# An antibody Fv against an AraC family regulator from Paracoccus siganidrum

The target was an AraC family transcriptional regulator from Paracoccus siganidrum, possibly just one domain of the protein. Its site ran from a helix end through a short loop and another helix into the C-terminal tail, with an earlier loop alongside.

Target sequence: MSAQFKQCFGVSIFGYLRRRRLEAARELLRREDDSVARIGYRVGFDSPAAFSTAYKRQFGHSPSQETRLAPLRR

Starting Fv, heavy (VH) and light (VL) chains: VH: EVQLVQSGAEVKKPGESLRISCKGSGYTDDTGNVEWVRQMPGKGLEWMGDINLLTSETNYSPSFQGHVTISADKSISTAYLQWSSLKASDTAMYYCARQDDGIDLVLAYWGQGTLVTVSS VL: DIVMTQTPLSLPVTPGEPASISCKSSQSLFNKKVNIEQLTWYLQKPGQSPQLLIYWGSNRFSGVPDRFSGSGSGTDFTLKISRVEAEDVGVYYCQNDLYLPLTFGQGTKLEIK

Predicted starting complex, target first:
């Protein structure tokens, strides 16, 4: 399973699944008002620290970076 | 020890091109955004924009969009700020800055600055 | 753009006396997604780069003396120096870290009189 998966996808099966969870997390961070910590738990991370580390490795910045806002109108 | 080292001072004429650099070292994981900040002579600080060293994704302040180009070479942990045609009003000190890994969104580390002088 | 308003803009202080700098933002800097006040304080000493003093409204960065303290929330923030020393001279800036584009206050020049 793992070796054949790597041959097809260039990563381990666990690495592929983690990449998919992090992609889902980024979409949630951009679309929803939910907290960063809760989104990390919702996509399957055991702690905010584990989520932040994995997110940084994949996207080059912490999940908190996604929380920056355009100014409110008025 | 985290360090940001910028390229040296520049004296240029209007219409000339210029690229200045910011090289980072001392990070355990060399990822994150590099931010550029302008300080005009005798004035305050202005955020110009940033670049993600891993993805090359950029954000520009509307005041600088289309006026400068921010780029990076992740293989040497270096970000660049570039003008295709300098103006006298580009005379300023330019800083690069980066976040600390444990302190999200905060510009913790600053380069020494690059003075750019543009005069006829 | 978020406007950051500092008062005073000039602050002459007798050595050993306290100093206080106000920073007001045009919108709340409370980031509810992480429960953090996204307000930063810097000091730029004469001829130097800005250096981080206070992050997330009230946290001292590593190596910053404990005579510096930050407080406030929402739109109103204060930097206090309990006893000013000669090495504290320079320009103090507050910064919005939440809204793009990032914006700084005008600066407060602290001088020894």
């Amino acid at each position: 399973m793992s070796a054949q998966f790597k041959q097809c996808f260039g990563v381990s099966i666990f690495g592929y699944l983690r990449r998919r969870r992090l992609e889902a997390a980024r979409e949630l961070l951009r679309r929803e008002d939910d907290s960063v910590a809760r989104i990390g738990y919702r996509v399957g991370f055991d702690s905010p620290a584990a989520f932040s580390t994995a997110y940084k490795r994949q996207f080059g910045h912490s999940p908190s970076q996604e929380t920056r806002l355009a100014p409110l109108r008025r | 020890e985290v360090q940001l080292v910028q390229s040296g001072a520049e004296v240029k004429k209007p219409g000339e091109s210029l690229r200045i650099s910011c090289k980072g070292s001392g990070y355990t994981d060399d990822t994150g955004n590099v931010e550029w900040v302008r300080q005009m002579p005798g004035k305050g600080l202005e955020w110009m924009g940033d670049i993600n060293l891993l993805t090359s994704e950029t954000n520009y302040s509307p005041s600088f969009q289309g006026h400068v180009t921010i780029s990076a070479d992740k293989s040497i942990s270096t970000a660049y700020l570039q003008w295709s045609s300098l103006k006298a009003s580009d005379t300023a000190m330019y800083y690069c800055a980066r976040q600390d890994d444990g302190i999200d969104l905060v510009l913790a580390y600053w380069g020494q600055g690059t003075l750019v002088t543009v005069s006829s | 753009d978020i406007v950051m308003t500092q008062t005073p803009l000039s602050l002459p202080v007798t050595p050993g006396e306290p100093a206080s700098i106000s920073c007001k933002s045009s919108q709340s800097l409370f980031n509810k997604k992480v429960n953090i006040e996204q307000l930063t304080w810097y000091l730029q000493k004469p001829g130097q780069s800005p250096q981080l003093l206070i992050y997330w409204g009230s946290n001292r960065f590593s190596g910053v003396p404990d005579r510096f303290s930050g407080s406030g929330s929402g739109t109103d923030f204060t930097l206090k120096i309990s006893r000013v020393e000669a090495e504290d001279v320079g320009v103090y800036y507050c910064q919005n870290d939440l809204y793009l584009p990032l914006t700084f206050g005008q600066g407060t020049k602290l001088e020894i009189k």

Numbering is sequential along each chain. All structures and binding effects described here were computed, not measured. Each variant was made from, and compared with, the best design so far, called the template.

At the start, the heavy chain faced target F59 to R68. The light chain met target R68, L69 and L72 through CDR-L3, and target E32, D33, V36 and T67 through CDR-L1.

## The loop around target G60 and its neighbours

Heavy G32R with light Y99F scored above the starting design and became the template. Heavy R32 kept glycine's backbone hydrogen bond to target G60 and added packing there. Light F99, lacking tyrosine's hydroxyl, stayed on target L69 and traded L72 for P71. Heavy D30 gained packing on target K56 and R57, while heavy E35 and D50 lost their salt bridges to target R68. The added packing may have outweighed those losses, but neither mutation was tested alone.

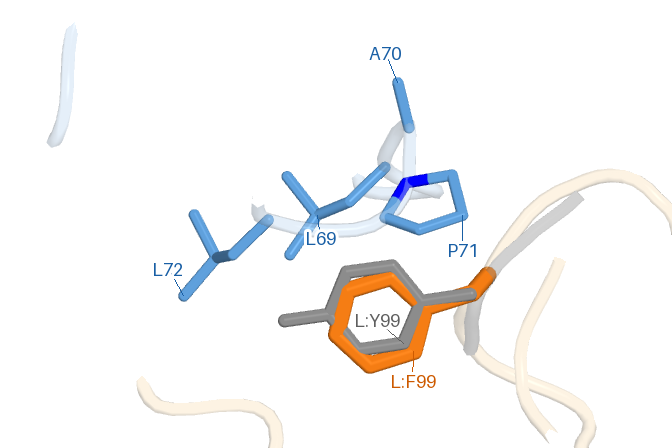
Light Y99F beside target L69, A70, P71 and L72, with the old side chain gray, the new one orange and target residues blue. The close-ups each come from a single predicted structure, whose polar contacts are dashed; the description keeps to bonds found in a majority of the models.

Heavy N52H with heavy L54G was predicted to bind much more weakly, and no reliable complex emerged. Heavy N52 had hydrogen-bonded to target H61 and the F59 backbone, while heavy L54 lay against target F59 and G60. A histidine ring may not reproduce the amide's geometry, and glycine leaves no side chain for packing.

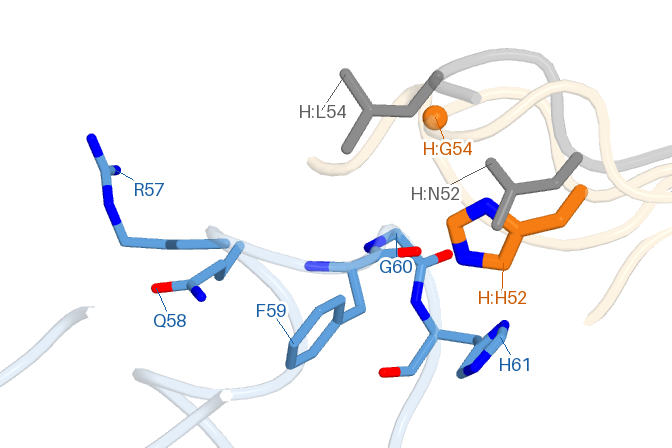
Heavy N52H and L54G, overlaid on the template's pose, near target R57 to H61.

Heavy L105S with light V34M ranked far lower, with no trustworthy placement on the target. Heavy L105 had rested against target S64, Q65 and R68, with a backbone hydrogen bond to R68. Serine probably covers too little of that surface, though the longer methionine could also have disturbed the fit of light position 34 against target V36.

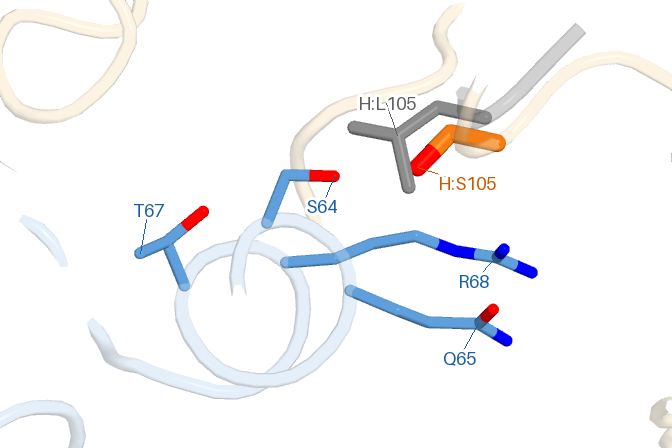
Heavy L105S with target S64, Q65, T67 and R68.

For heavy T31I with light F61Y, the predicted effect was positive, and both were carried forward. Heavy T31 had only grazed target K56 and G60, whereas isoleucine packed against K56, plausibly using the hydrocarbon part of the lysine. Heavy N33 gained a hydrogen bond to target H61, and heavy L54 left target G60. Light position 61 made no stable contact either way, so the heavy mutation was the likelier, though unproven, contributor.

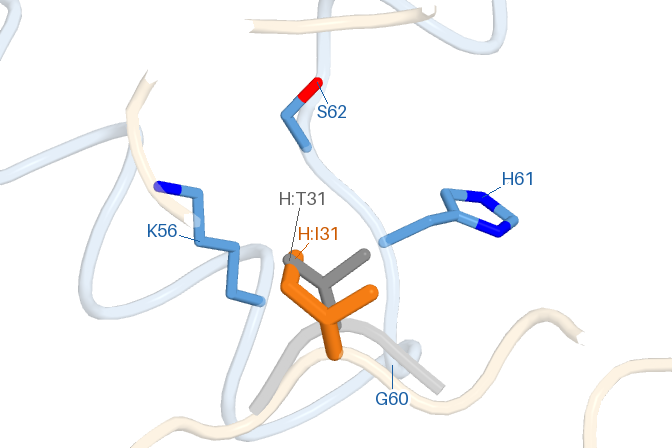
Heavy T31I with target K56, G60, H61 and S62.

Heavy I31Y with light N31D scored far below the template. The tyrosine left target K56 to pack on H61 and hydrogen-bond to Q65, and the light-chain aspartate lost asparagine's hydrogen bond to target T67. Light L98 and F99 also came away from target L69, though light L100 gained packing there. The larger ring may have shifted the fit, and aspartate lacks the amide's hydrogen-bond donor.

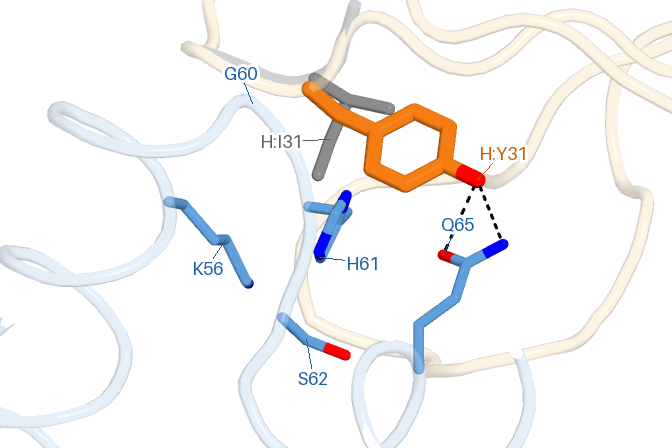
Heavy I31Y with target K56, G60, H61, S62 and Q65.

Heavy N52H with heavy G102Q was expected to hurt binding badly, and its pose was uncertain. Heavy G102 had only brushed target K56, so glutamine may have crowded the loop. Histidine at heavy 52 had now accompanied this result with different partners, suggesting that asparagine's bonds to target F59 and H61 mattered.

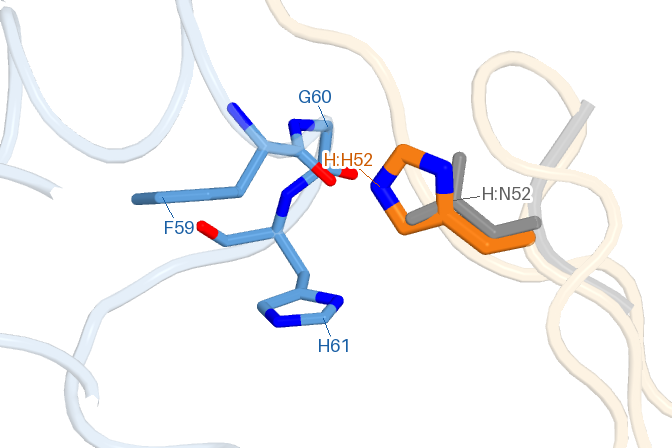
Heavy N52H, overlaid on the template's pose, near target F59, G60 and H61.

## Target K56 to R68 and the CDR3 loops

Heavy D30E with light L102D ranked much lower. Heavy E30 kept the packing on target K56 and R57 and formed a salt bridge to R57. Light D102 replaced leucine's packing on target R68 with a salt bridge, and heavy D50 paired with R68 too. However, the hydrogen bonds from heavy N33 to target H61 and heavy Q99 to target Q65 disappeared, as did heavy L105's packing on target S64. The extra charge pairs apparently did not repay the lost fit.

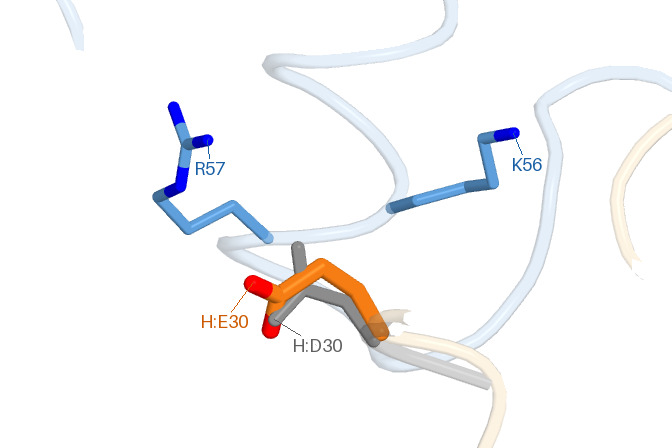
Heavy D30E with target K56 and R57.

Heavy D104N with light N31D had a strongly negative predicted effect and gave no dependable complex. Heavy D104 had hydrogen-bonded to target S62 and S64 and packed on S64. A carboxylate is a good acceptor for serine hydroxyls at the start of a helix, and a neutral amide may be a poor substitute. The light mutation also altered the partner of target T67.

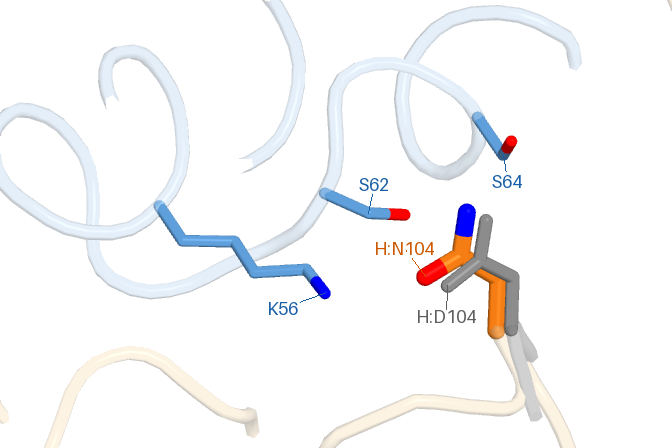
Heavy D104N, overlaid on the template's pose, near target K56, S62 and S64.

Heavy D101R with light F99L fell far below the template in score, and its binding mode was unresolved. Heavy D101 had formed a salt bridge with target K56, so arginine probably turned attraction into repulsion. Light L99 also removed the ring that had rested on target L69.

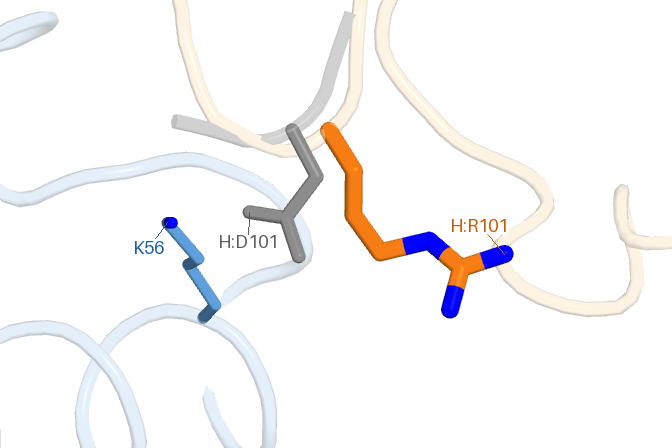
Heavy D101R, overlaid on the template's pose, near target K56.

Much weaker binding was predicted for heavy D104N with light F99E, again without a credible pose. The variant neutralised the acid serving target S62 and S64 and put a charge where phenylalanine had met the nonpolar target L69. Either could have been costly.

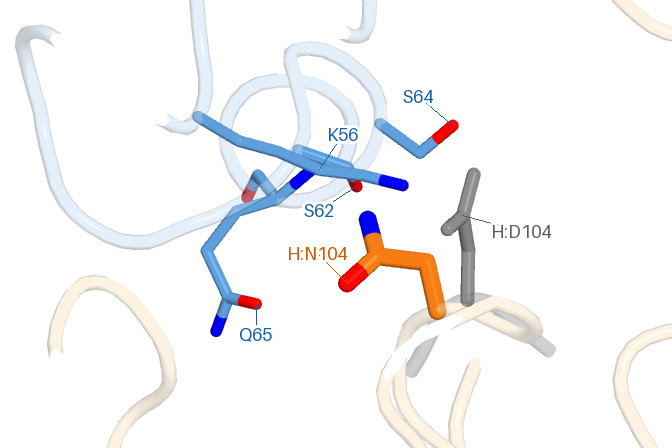
Heavy D104N, overlaid on the template's pose, near target K56, S62, S64 and Q65.

Heavy G102D with heavy L105N ranked far lower and could not be placed reliably. An acid near target K56 might seem complementary, but glycine may have allowed a loop shape that aspartate could not. Asparagine, like serine earlier, put a polar group where leucine had covered target S64, Q65 and R68.

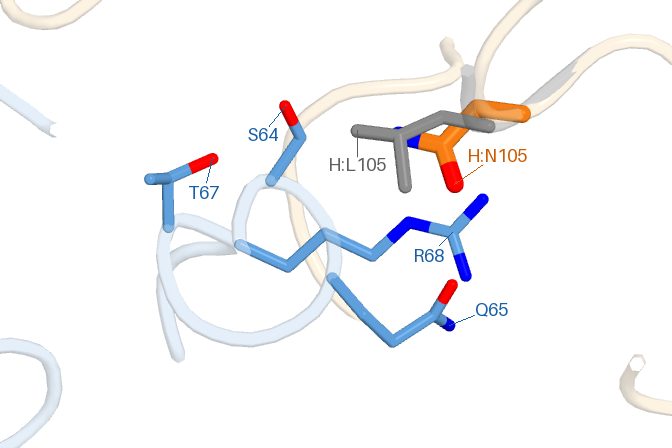
Heavy L105N, overlaid on the template's pose, near target S64, Q65, T67 and R68.

Light N31T with light L100I scored below the template. Threonine lost the hydrogen bond to target T67, perhaps through shorter reach. Isoleucine kept leucine's packing on target R68 and backbone bond to L69, and added contact with P71. Light K33 gained a bond to the target L29 backbone, light V34 moved from target V36 to S64, and heavy L105 stopped packing on target R68. The losses seemed to outweigh the gains.

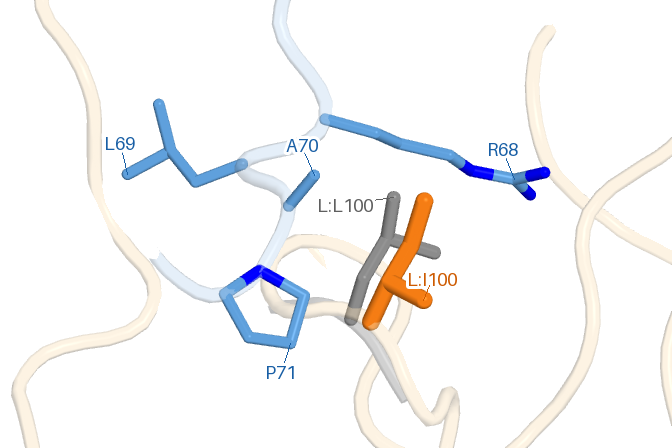
Light L100I with target R68, L69, A70 and P71.

Heavy L54V with heavy D104S was expected to hurt severely, and no convincing complex formed. Valine shortened the side chain that had reached target F59. Serine can hydrogen-bond, but it lacks the charge and paired oxygens that aspartate had offered target S62 and S64.

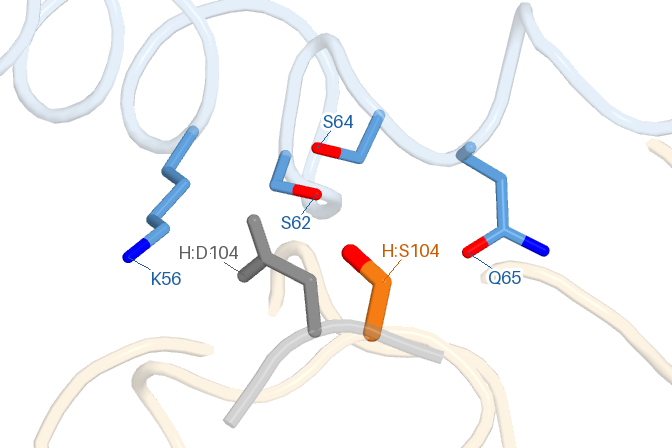
Heavy D104S, overlaid on the template's pose, near target K56, S62, S64 and Q65.

## The light-chain loops and their heavy-chain neighbours

Light I36K with light Q38E was predicted to bind more tightly and became the template. Neither position had a lasting contact with the target before or after, so the contacts did not explain the gain. An indirect effect on CDR-L1 was possible.

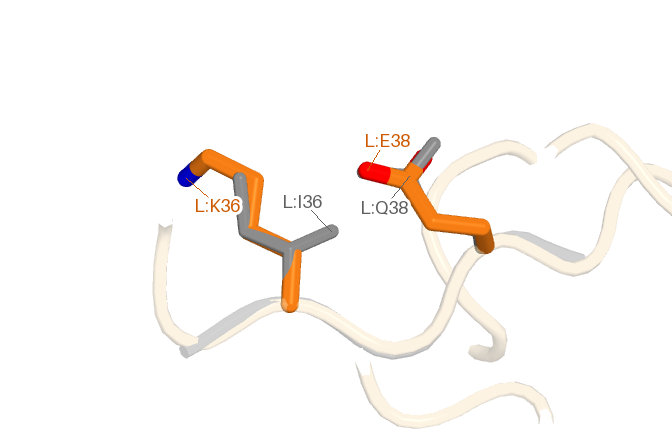
Light I36K and Q38E, with no target residue close enough to be drawn.

Heavy D104Q with light L98V scored far below this template, with no reliable pose. Glutamine is longer than aspartate and uncharged, so it probably suited target S62 and S64 poorly. Light L98 had packed on target L69 and shared a backbone hydrogen bond with it, which a branched, shorter valine might have disturbed. Every replacement of heavy D104 had left the pose uncertain, though always alongside another mutation.

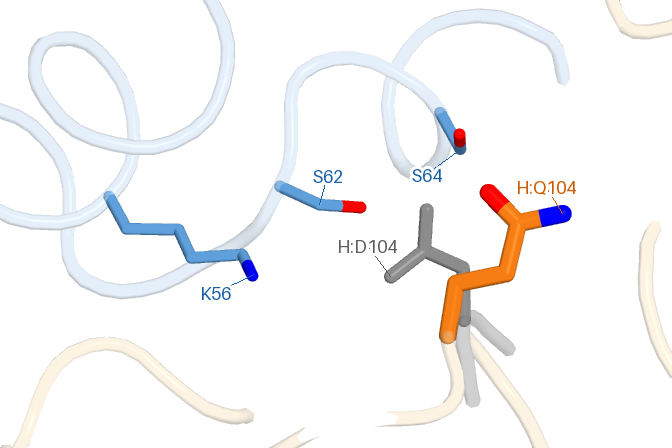
Heavy D104Q, overlaid on the template's pose, near target K56, S62 and S64.

The predicted effect of heavy L105I with light F99M was strongly negative. Isoleucine held none of leucine's contacts with target S64, Q65 and R68, and methionine lay on target P71 instead of L69. Heavy D104 picked up a backbone bond to target R68, but light L98 lost its backbone bond to target L69, and heavy N33 its bond to target H61. Together with the serine and asparagine variants, this suggested that heavy 105 needed leucine's shape as well as its hydrophobicity.

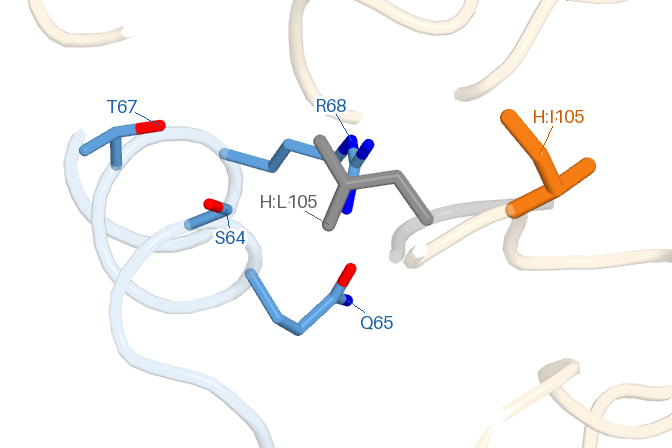
Heavy L105I with target S64, Q65, T67 and R68.

Heavy I31L with light P101I ranked far lower. Leucine kept the packing on target K56 and also reached H61, while light I101 met target P71, where proline had made no stable contact. Heavy N52 and L54 replaced heavy R32 in packing on target G60. Heavy N33 lost its bond to target H61, and heavy D101 exchanged its salt bridge with target K56 for a backbone hydrogen bond. Removing the proline may have reshaped CDR-L3, but the mutations' effects could not be separated.

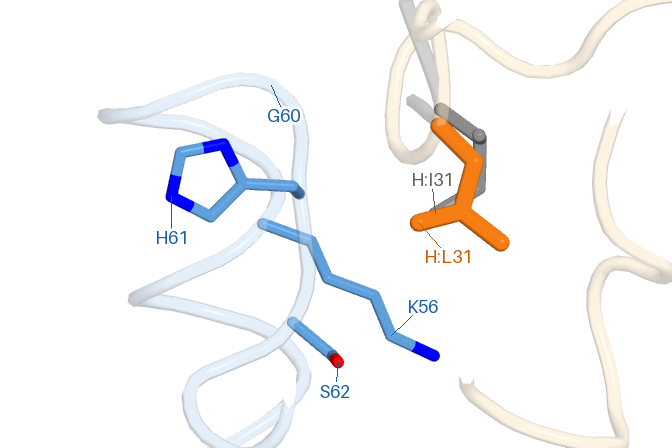
Heavy I31L with target K56, G60, H61 and S62.

## The interface as a whole

The best design carried heavy T31I and G32R with light I36K, Q38E, F61Y and Y99F. It ranked far above the start, and its interface was predicted with confidence.

Best design: VH: EVQLVQSGAEVKKPGESLRISCKGSGYTDDIRNVEWVRQMPGKGLEWMGDINLLTSETNYSPSFQGHVTISADKSISTAYLQWSSLKASDTAMYYCARQDDGIDLVLAYWGQGTLVTVSS VL: DIVMTQTPLSLPVTPGEPASISCKSSQSLFNKKVNKEELTWYLQKPGQSPQLLIYWGSNRYSGVPDRFSGSGSGTDFTLKISRVEAEDVGVYYCQNDLFLPLTFGQGTKLEIK

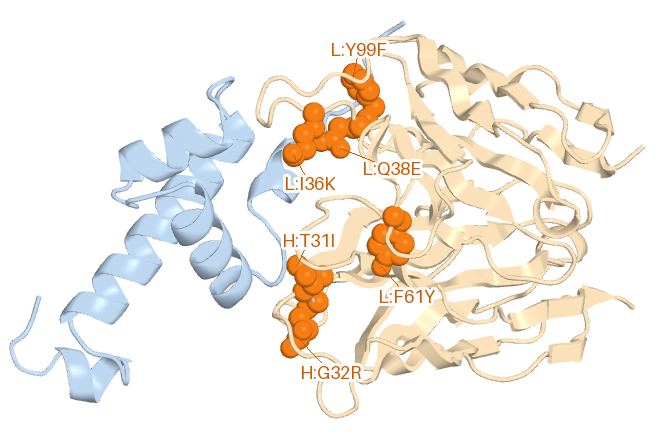
The whole final complex, with the target pale blue, the binder pale orange and side chains that differ from the start as orange spheres.

Because mutations came in pairs, the preferences at single positions remain inferences. At the centre, the predictions favored aspartate at heavy 104 for target S62 and S64, and leucine at heavy 105 across target S64, Q65 and R68. Around target F59 to H61, they favored asparagines at heavy 33 and 52, leucine at heavy 54 and arginine at heavy 32. Target K56 and R57 were best served by aspartates at heavy 101 and 30, with isoleucine packing from heavy 31.

On the light chain, the predictions favored asparagine at 31 for target T67, with light K33 and V34 holding the target's E32 to V36 stretch. The target's tail suited nonpolar side chains and backbone hydrogen bonds: light L98 and F99 on target L69, and light L100 and L102 on target R68.

The predictions argued against replacing heavy D104 or L105 even with close relatives, putting histidine at heavy 52, adding a side chain at heavy 102, facing target K56 with a positive charge, or trading the packing around target R68 for salt bridges.